Mutating a minibinder against a Brevundimonas phage tail assembly chaperone-like protein

The target is a Brevundimonas protein containing a phage tail assembly chaperone-like domain, and the sequence used here may cover just one domain.

Target sequence: MSIVFSPSTRAFYPIDTWPHDLPDDIVAVEARVHARLFEDLGAGKILDVDANGYPVAVVAPSPSASELASQARRRRDREIADLQWLIERHRGEAALNLSTTLTHEDYLLVLRHVQDLRDVPEQDHFPSVIDWPVLPEEILATGA

The starting design, an 82-residue minibinder: SDKEIKQVLAFALFQLKAQGGKLSPKTYRRLKNNPKKFIKSLQKEGKLDVEFDFDEDGEDEEDIEKLMKFAYSLVAALQKAQ

Here is the predicted structure of the unmutated complex.
């Protein structure tokens, strides 16, 4: 497969199958170099352009504390959202005086887990070190 | 293998972004949550011109050419799936 690279678009173009016009600034990329870049990008490196316009893989910059905090809050929100149906079901079953799928004790564990998730940003070493709350798998399995 | 899926996704997302393409948030979540299932659905719909067997652990580094061809096919399919 014959590959070219454009420094201005920062994209690779397979000449034989590319159905459009190529950028004006292409450089040829050896198959071995392209394969290594493919592997490096898969390993988490990022693409950069050297002084001669050729593609290189460099170590990705470490996330900032702000980025780590944002990632943690998104995970927290997702995990809380995934549990809302369990809480709603229990409350509905209890309000109708039905036999509840979760025991009262297990329902309280779910509520405690949600509160521990809400409190994640208040942990002493947040966001660099996070102790994620764990809910027993048995409780999650009752949702099947 | 999971390594091959990770390599393909990393490259395809990089390449799509560089070409000015965007994924809808829905498509991005489907791809992130279960990439193997998403790829198989594209194959069933006839949207991928190149096949790659991610289930066979016998694929090695020397088959990276085939994996890269598949990655470019995936980029083209993702651009059409706006």
């Amino acid at each position: 497969m014959s590959i070219v690279f454009s420094p201005s678009t920062r994209a690779f173009y397979p000449i034989d199958t590319w159905p459009h016009d190529l950028p004006d600034d292409i450089v040829a990329v050896e198959a071995r170099v392209h394969a290594r870049l493919f592997e490096d990008l898969g390993a988490g490196k990022i693409l950069d352009v050297d002084a001669n316009g050729y593609p290189v893989a460099v170590v990705a910059p470490s996330p900032s504390a702000s980025e780590l905090a944002s990632q943690a809050r998104r995970r927290r929100d997702r995990e809380i959202a995934d549990l809302q149906w369990l809480i709603e079901r229990h409350r509905g079953e209890a309000a109708l005086n039905l036999s509840t799928t979760l025991t009262h004790e297990d329902y309280l564990l779910v509520l405690r887990h949600v509160q521990d998730l809400r409190d994640v940003p208040e942990q002493d070493h947040f966001p660099s070190v996070i102790d994620w709350p764990v809910l027993p798998e048995e409780i999650l399995a009752t949702g099947a | 293998s999971d390594k091959e899926i990770k390599q393909v996704l990393a490259f395809a997302l990089f390449q799509l972004k560089a070409q000015g393409g965007k994924l809808s948030p829905k498509t991005y979540r489907r791809l992130k949550n279960n990439p193997k299932k998403f790829i198989k659905s594209l194959q069933k719909e006839g949207k991928l011109d190149v096949e790659f067997d991610f289930d066979e652990d016998g694929e090695d580094e020397e088959d990276i050419e085939k994996l890269m061809k598949f990655a470019y096919s995936l980029v083209a399919a993702l651009q059409k799936a706006q």

The target's site includes a helix carrying H34, A35, F38, L41 and G42, and strands carrying I3, R10 to P14, I46 and L47. Loops add M1, W18 and K45. The binder meets this largely nonpolar surface with Q7, F11, F14, Q15, A18 and Q19 of its helix 1, and I64, E65, L67, M68, K69 and Y72 of its helix 4.

All structures and binding effects here are model predictions, which experiments might not bear out. Each variant is made from, and compared with, the running best, initially the starting design.

The E61->R form of the binder is predicted to grip the target less tightly. E61, on helix 4, has no lasting contact with the target, while arginine just brushes the target's A31 and R32. Bringing a positive charge toward R32 in place of a negative one may explain the loss.

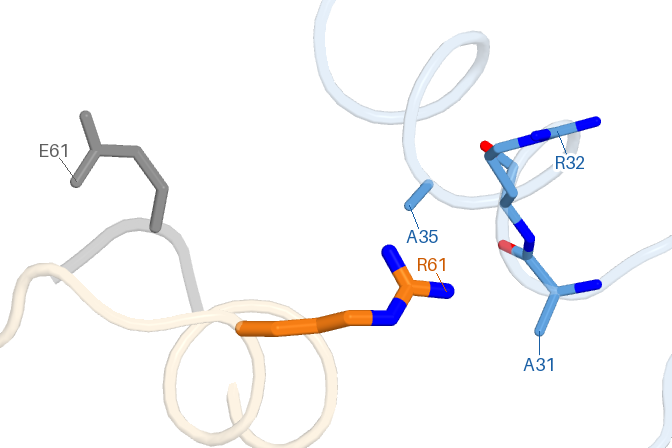
E61->R near target A31, R32 and A35, with the old binder laid onto the new pose; close-ups show old side chains in gray, new ones in orange and target residues in blue. The close-ups each come from a single predicted structure, whose polar contacts are dashed; the description keeps to bonds found in a majority of the models.

After A71->L, modelled binding moves sharply downward. The small alanine on helix 4 only grazes the target's F38, and with leucine the model cannot place the binder reliably. There is probably too little room here for a larger side chain.

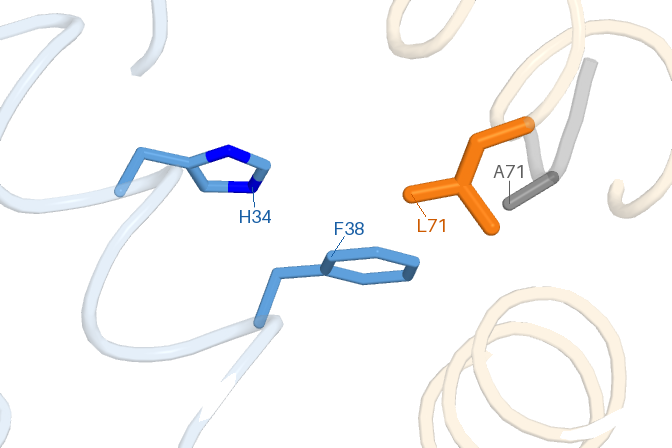
A71->L beside target H34 and F38.

The binder is next changed by A18->E, E65->D and M68->I, and what follows is a large predicted impairment. In the running best, A18 rests on target A11, E65 hydrogen-bonds to the backbone of target M1, and M68 lies against the target helix. The variant has no dependable bound structure, so the blame cannot be divided among its mutations.

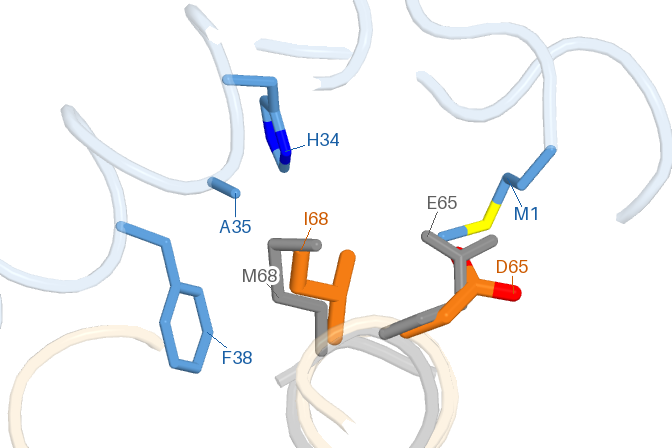
M68->I and E65->D with target M1, H34, A35 and F38.

The binder bearing Q19->Y outperforms the running best in the prediction. Glutamine at this helix 1 position touches only the target's W18. Tyrosine keeps that contact, adds target A11 and Y13, and hydrogen-bonds to the backbone of target F12. A ring with a polar tip seems well suited to a patch where aromatic side chains adjoin an accessible backbone. Q19->Y is carried forward.

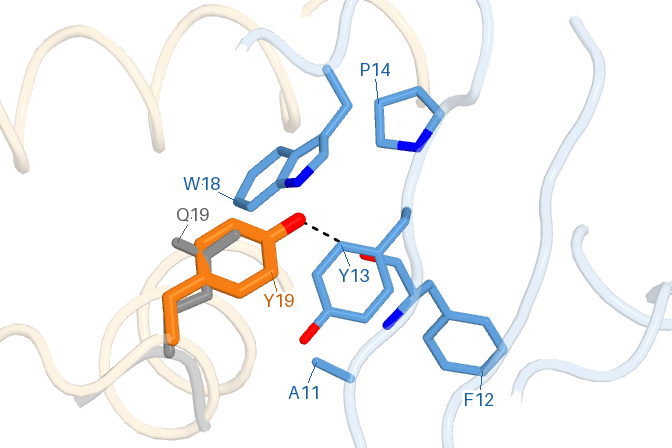
Q19->Y among target A11, F12, Y13, P14 and W18.

The T27->D variant is computed to be a far worse binder than the running best. T27 lies on helix 2 with no regular partner on the target, yet the variant has no trustworthy docked position. The contacts do not explain this result.

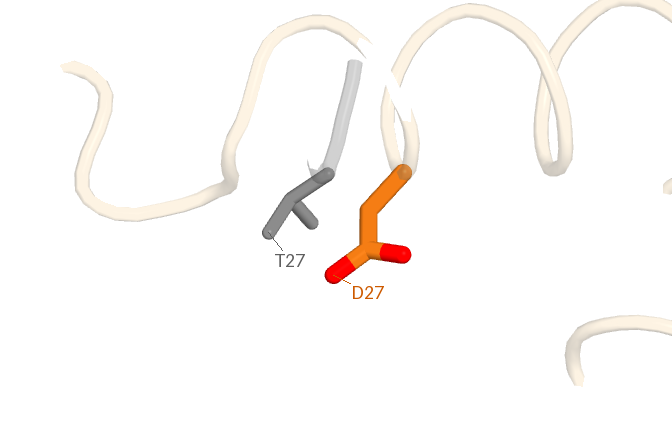
T27->D laid onto the earlier design's pose, with no target residue near enough to draw.

With Q15->L in place, the binder is expected to bind much worse. Q15, on helix 1, sits against target A11 and F12 and hydrogen-bonds to the F12 backbone. Leucine is similar in size but its side chain cannot make that bond, which may be why no clear binding arrangement emerges.

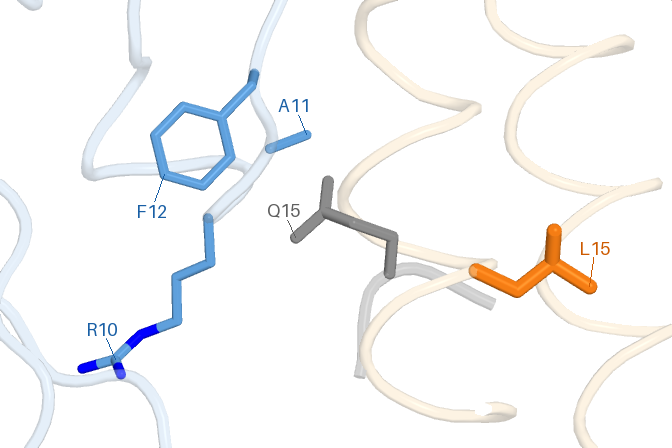
Q15->L beside target R10, A11 and F12.

The form carrying F14->I, L67->W and Y72->F is predicted to hold the target far less tightly. Binder position 14 keeps target L41 but loses L47, and tryptophan at 67 meets target F38 as leucine does. Position 72 gains target F12 but gives up M1 and H34, including the hydrogen bond to H34. New contacts along helix 1 evidently do not compensate, though no single mutation can be held responsible.

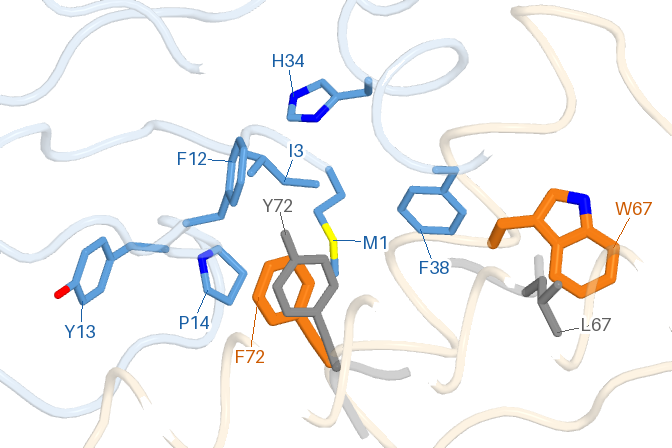
Y72->F and L67->W with target residues including M1, I3, F12, P14, H34 and F38.

According to the model, binding after Q15->F falls steeply, and the binder's placement becomes uncertain. Like leucine, phenylalanine removes the amide from a position that bonds to the target's F12 backbone. A larger nonpolar surface appears to be no substitute for that polar group.

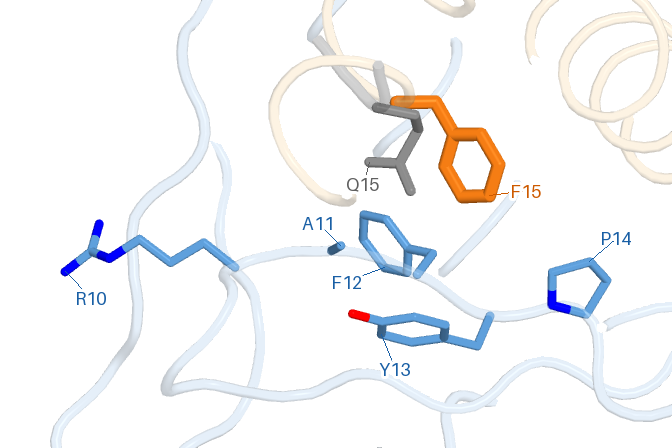
Q15->F laid onto the earlier design's pose, beside target R10 to P14.

Changing the binder by F14->K, Q15->L and A71->M brings a severe computed impairment, with no reliable complex to inspect. The original residues touch target L41 and L47, A11 and F12, and (lightly) F38, respectively. Q15->L is already very damaging alone, so this variant says little about the other two mutations.

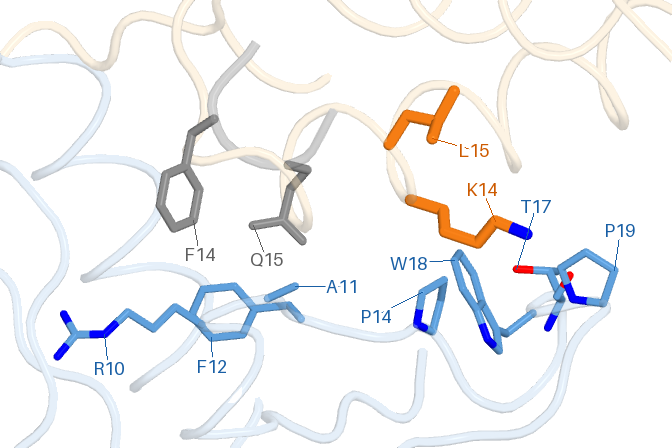
F14->K and Q15->L laid onto the earlier design's pose, near target residues including R10, A11, F12 and W18.

The binder bearing Q7->K, E65->G and Y72->N falls far short of the running best in the model. Q7 normally lies on target F38 and G42, E65 bonds to target M1, and Y72 spans target M1, I3, P14 and H34. The variant cannot be docked with confidence. Losing the large ring is one plausible cause, and placing flexible glycine in a helix is another.

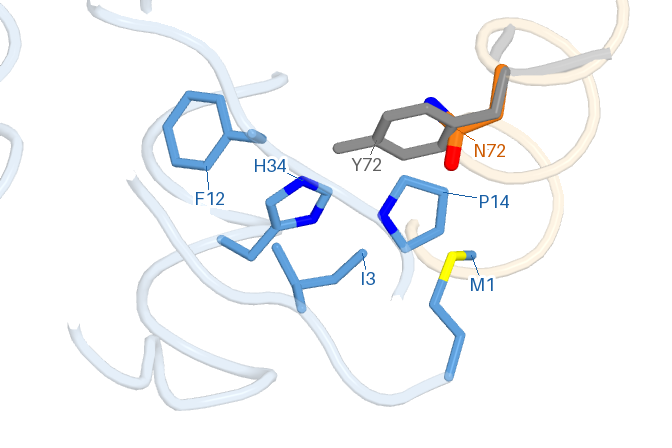
Y72->N laid onto the earlier design's pose, with target M1, I3, F12, P14 and H34.

The variant with K6->N, A18->F and M68->I is predicted to be a much poorer binder. Position 6 has no stable target contact either way, and isoleucine at 68 keeps methionine's partners. Phenylalanine at 18 reaches target T9 and R10 instead of A11, while binder F11 loses target L41. The bulky ring may displace helix 1, but it is not tested alone.

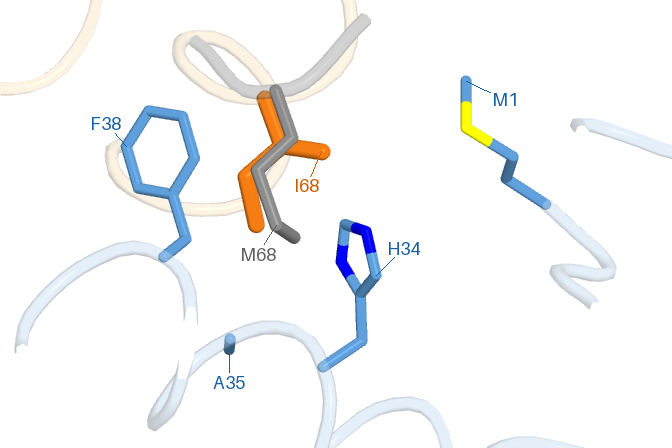
M68->I, one of this variant's mutations, with target M1, H34, A35 and F38.

With only M68->I in place, the binder is expected to bind better. Isoleucine touches the same target residues as methionine, H34, A35 and F38, and binder I64 picks up contact with F38. A branched, less flexible side chain may sit more snugly against this helix. The result also suggests that the two earlier variants containing M68->I suffer from the accompanying mutations, showing how a combination can hide a useful change. M68->I joins Q19->Y in the running best.

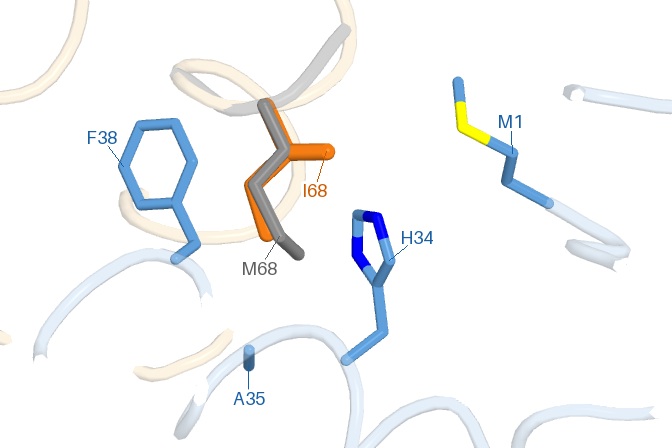
M68->I alone, with target M1, H34, A35 and F38.

The form with F14->Q, Y28->A and F52->Y grips the target more tightly in the prediction. Binder F14 lies against target F12, L41 and L47. Glutamine instead touches L41 and I46 and hydrogen-bonds to the backbone of target K45 and L47. Elsewhere, binder A10 gains target G42, and target F12 trades its packing against binder Q15 for contact with binder Y72.

An amide can both donate and accept hydrogen bonds, so its pairing with the backbone is an attractive explanation. However, positions 28 (helix 2) and 52 (a loop), though without lasting target contacts, could act through the binder's fold. All three mutations are carried forward.

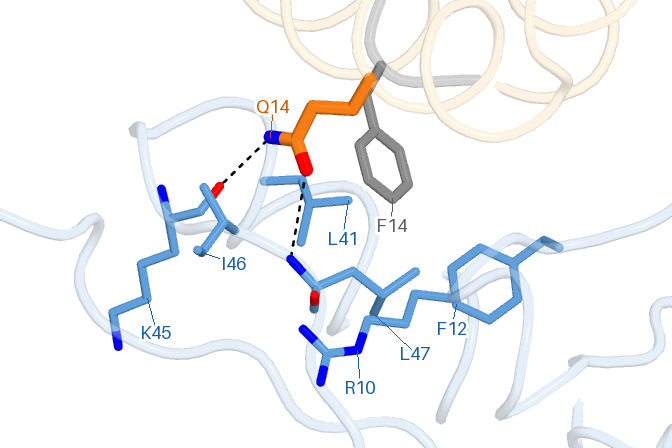
F14->Q with target R10, F12, L41, K45, I46 and L47.

After I64->M, modelled binding moves neither up nor down to any clear degree. In the running best, this helix 4 isoleucine only skims target A35 and E39. Methionine settles against target F38 and E39, but binder Q7 loses F38, so gain and loss may cancel. I64 stays.

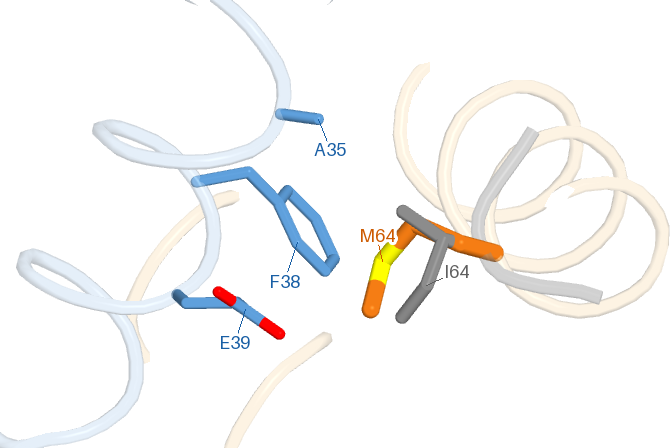
I64->M beside target A35, F38 and E39.

The binder is then changed by K6->R, with essentially no net effect on predicted binding. Lysine on helix 1 just reaches target G42, arginine finds no consistent partner, and binder Q7 again loses target F38. A swap that preserves charge at the rim seems to matter little, and K6 is retained.

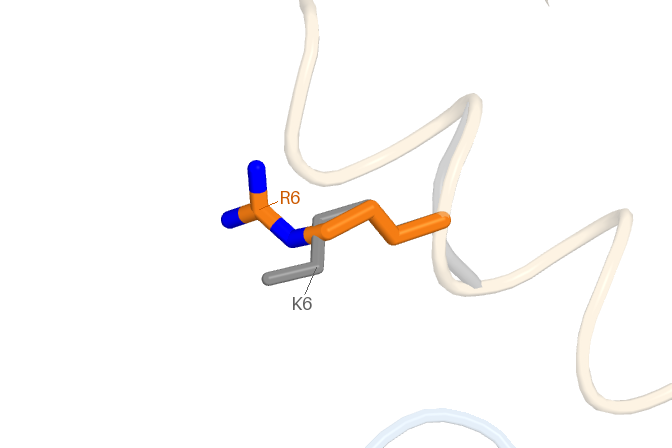
K6->R, with no target residue close enough to be drawn.

The binder bearing Y72->T underperforms the running best by a wide computed margin. Tyrosine covers target M1, I3, F12, P14 and H34 and hydrogen-bonds to H34. Threonine yields no convincing bound arrangement. It also has a hydroxyl, but is probably much too short to fill the same space.

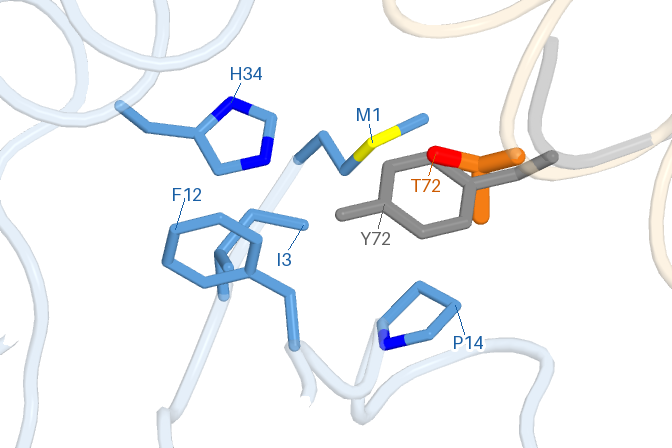
Y72->T laid onto the earlier design's pose, with target M1, I3, F12, P14 and H34.

The Y72->F variant is modelled as a worse binder than the running best. The ring keeps all of tyrosine's packing partners but lacks the hydrogen bond to target H34. Helix 1 contacts also shift, with binder F11 and Q14 gaining new partners but losing target L41. Since the penalty is smaller than with threonine, both the ring and its hydroxyl appear to contribute.

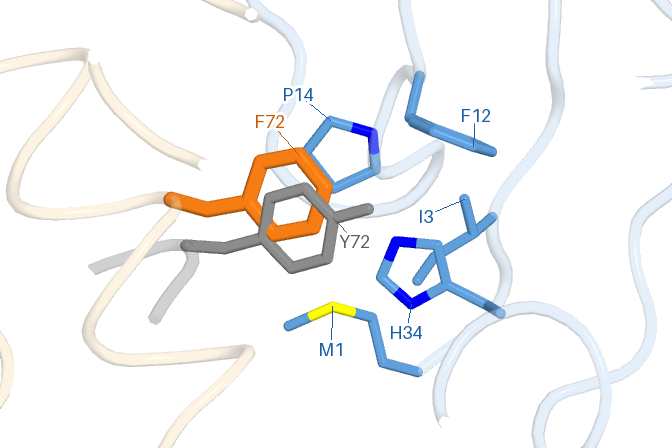
Y72->F with target M1, I3, F12, P14 and H34.

With Y19->F, L67->F and I68->M in place, the binder is expected to bind far worse. Position 19 keeps target A11, Y13 and W18 but loses its bond to the F12 backbone. Position 67 stays on target F38, while methionine at 68 leaves target A35 and extends to M1 and I3. The missing hydroxyl, the added bulk at 67 and the reversal of M68->I could each play a part.

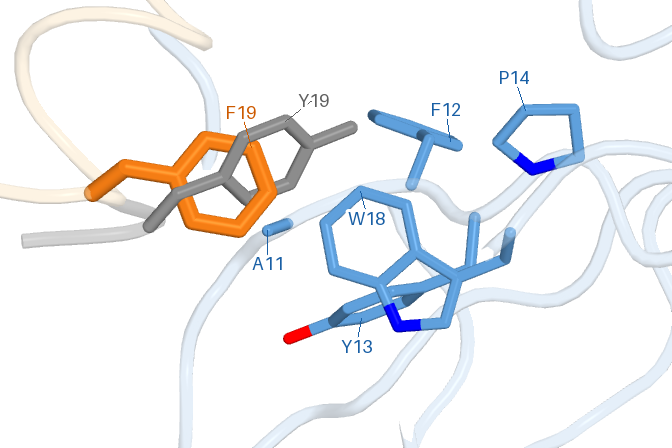
Y19->F among target A11, F12, Y13, P14 and W18.

In the model, binding after Q15->E moves downward. Glutamate keeps the hydrogen bond to the target's F12 backbone and even adds packing against A11 and F12. However, binder Q14 loses target L41 and its bond to K45, and binder A10 loses target G42. The retained bond may explain why glutamate does less harm than leucine or phenylalanine, while the cost of partly burying a charge may explain why it still trails glutamine.

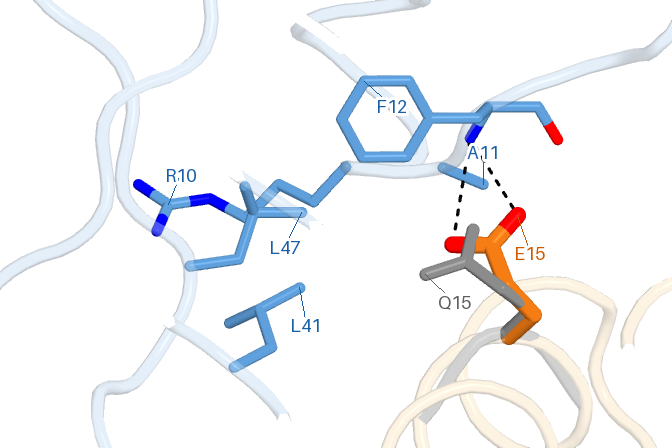
Q15->E with target R10, A11, F12, L41 and L47.

The best design overall carries F14->Q, Q19->Y, Y28->A, F52->Y and M68->I. It is predicted to bind far better than the starting design, and its interface is modelled with confidence.

Final sequence: SDKEIKQVLAFALQQLKAYGGKLSPKTARRLKNNPKKFIKSLQKEGKLDVEYDFDEDGEDEEDIEKLIKFAYSLVAALQKAQ

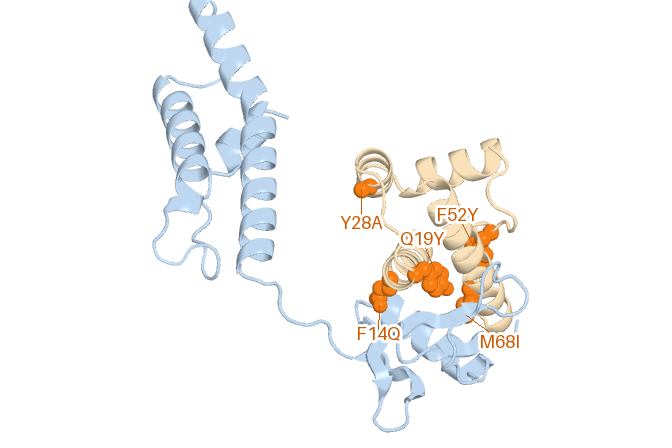
The whole final complex, with the target pale blue, the binder pale orange and side chains that differ from the start as orange spheres.

Against this target, the predictions favor a nonpolar core flanked by neutral side chains that form hydrogen bonds. Binder F11, L67 and I68 gather around target F38, with isoleucine preferred to methionine at 68. Glutamine at binder position 15 and tyrosine at 19 bond to the target's F12 backbone, the tyrosine also lying against Y13 and W18. Position 72 calls for tyrosine, whose ring covers the patch around target I3, F12 and P14 and whose hydroxyl reaches H34. Glutamine at 14, bonding to the backbone of target K45 and L47, is favored too, though only tested alongside Y28->A and F52->Y.

The predictions disfavor nonpolar or acidic replacements at binder position 15, loss of the ring or hydroxyl at 72, leucine in place of the small A71, arginine at 61 and aspartate at 27. They also lean toward keeping A18 small, although that evidence comes only from combined mutations. The conservative swaps at peripheral positions 6 and 64 are tolerated but bring no predicted gain.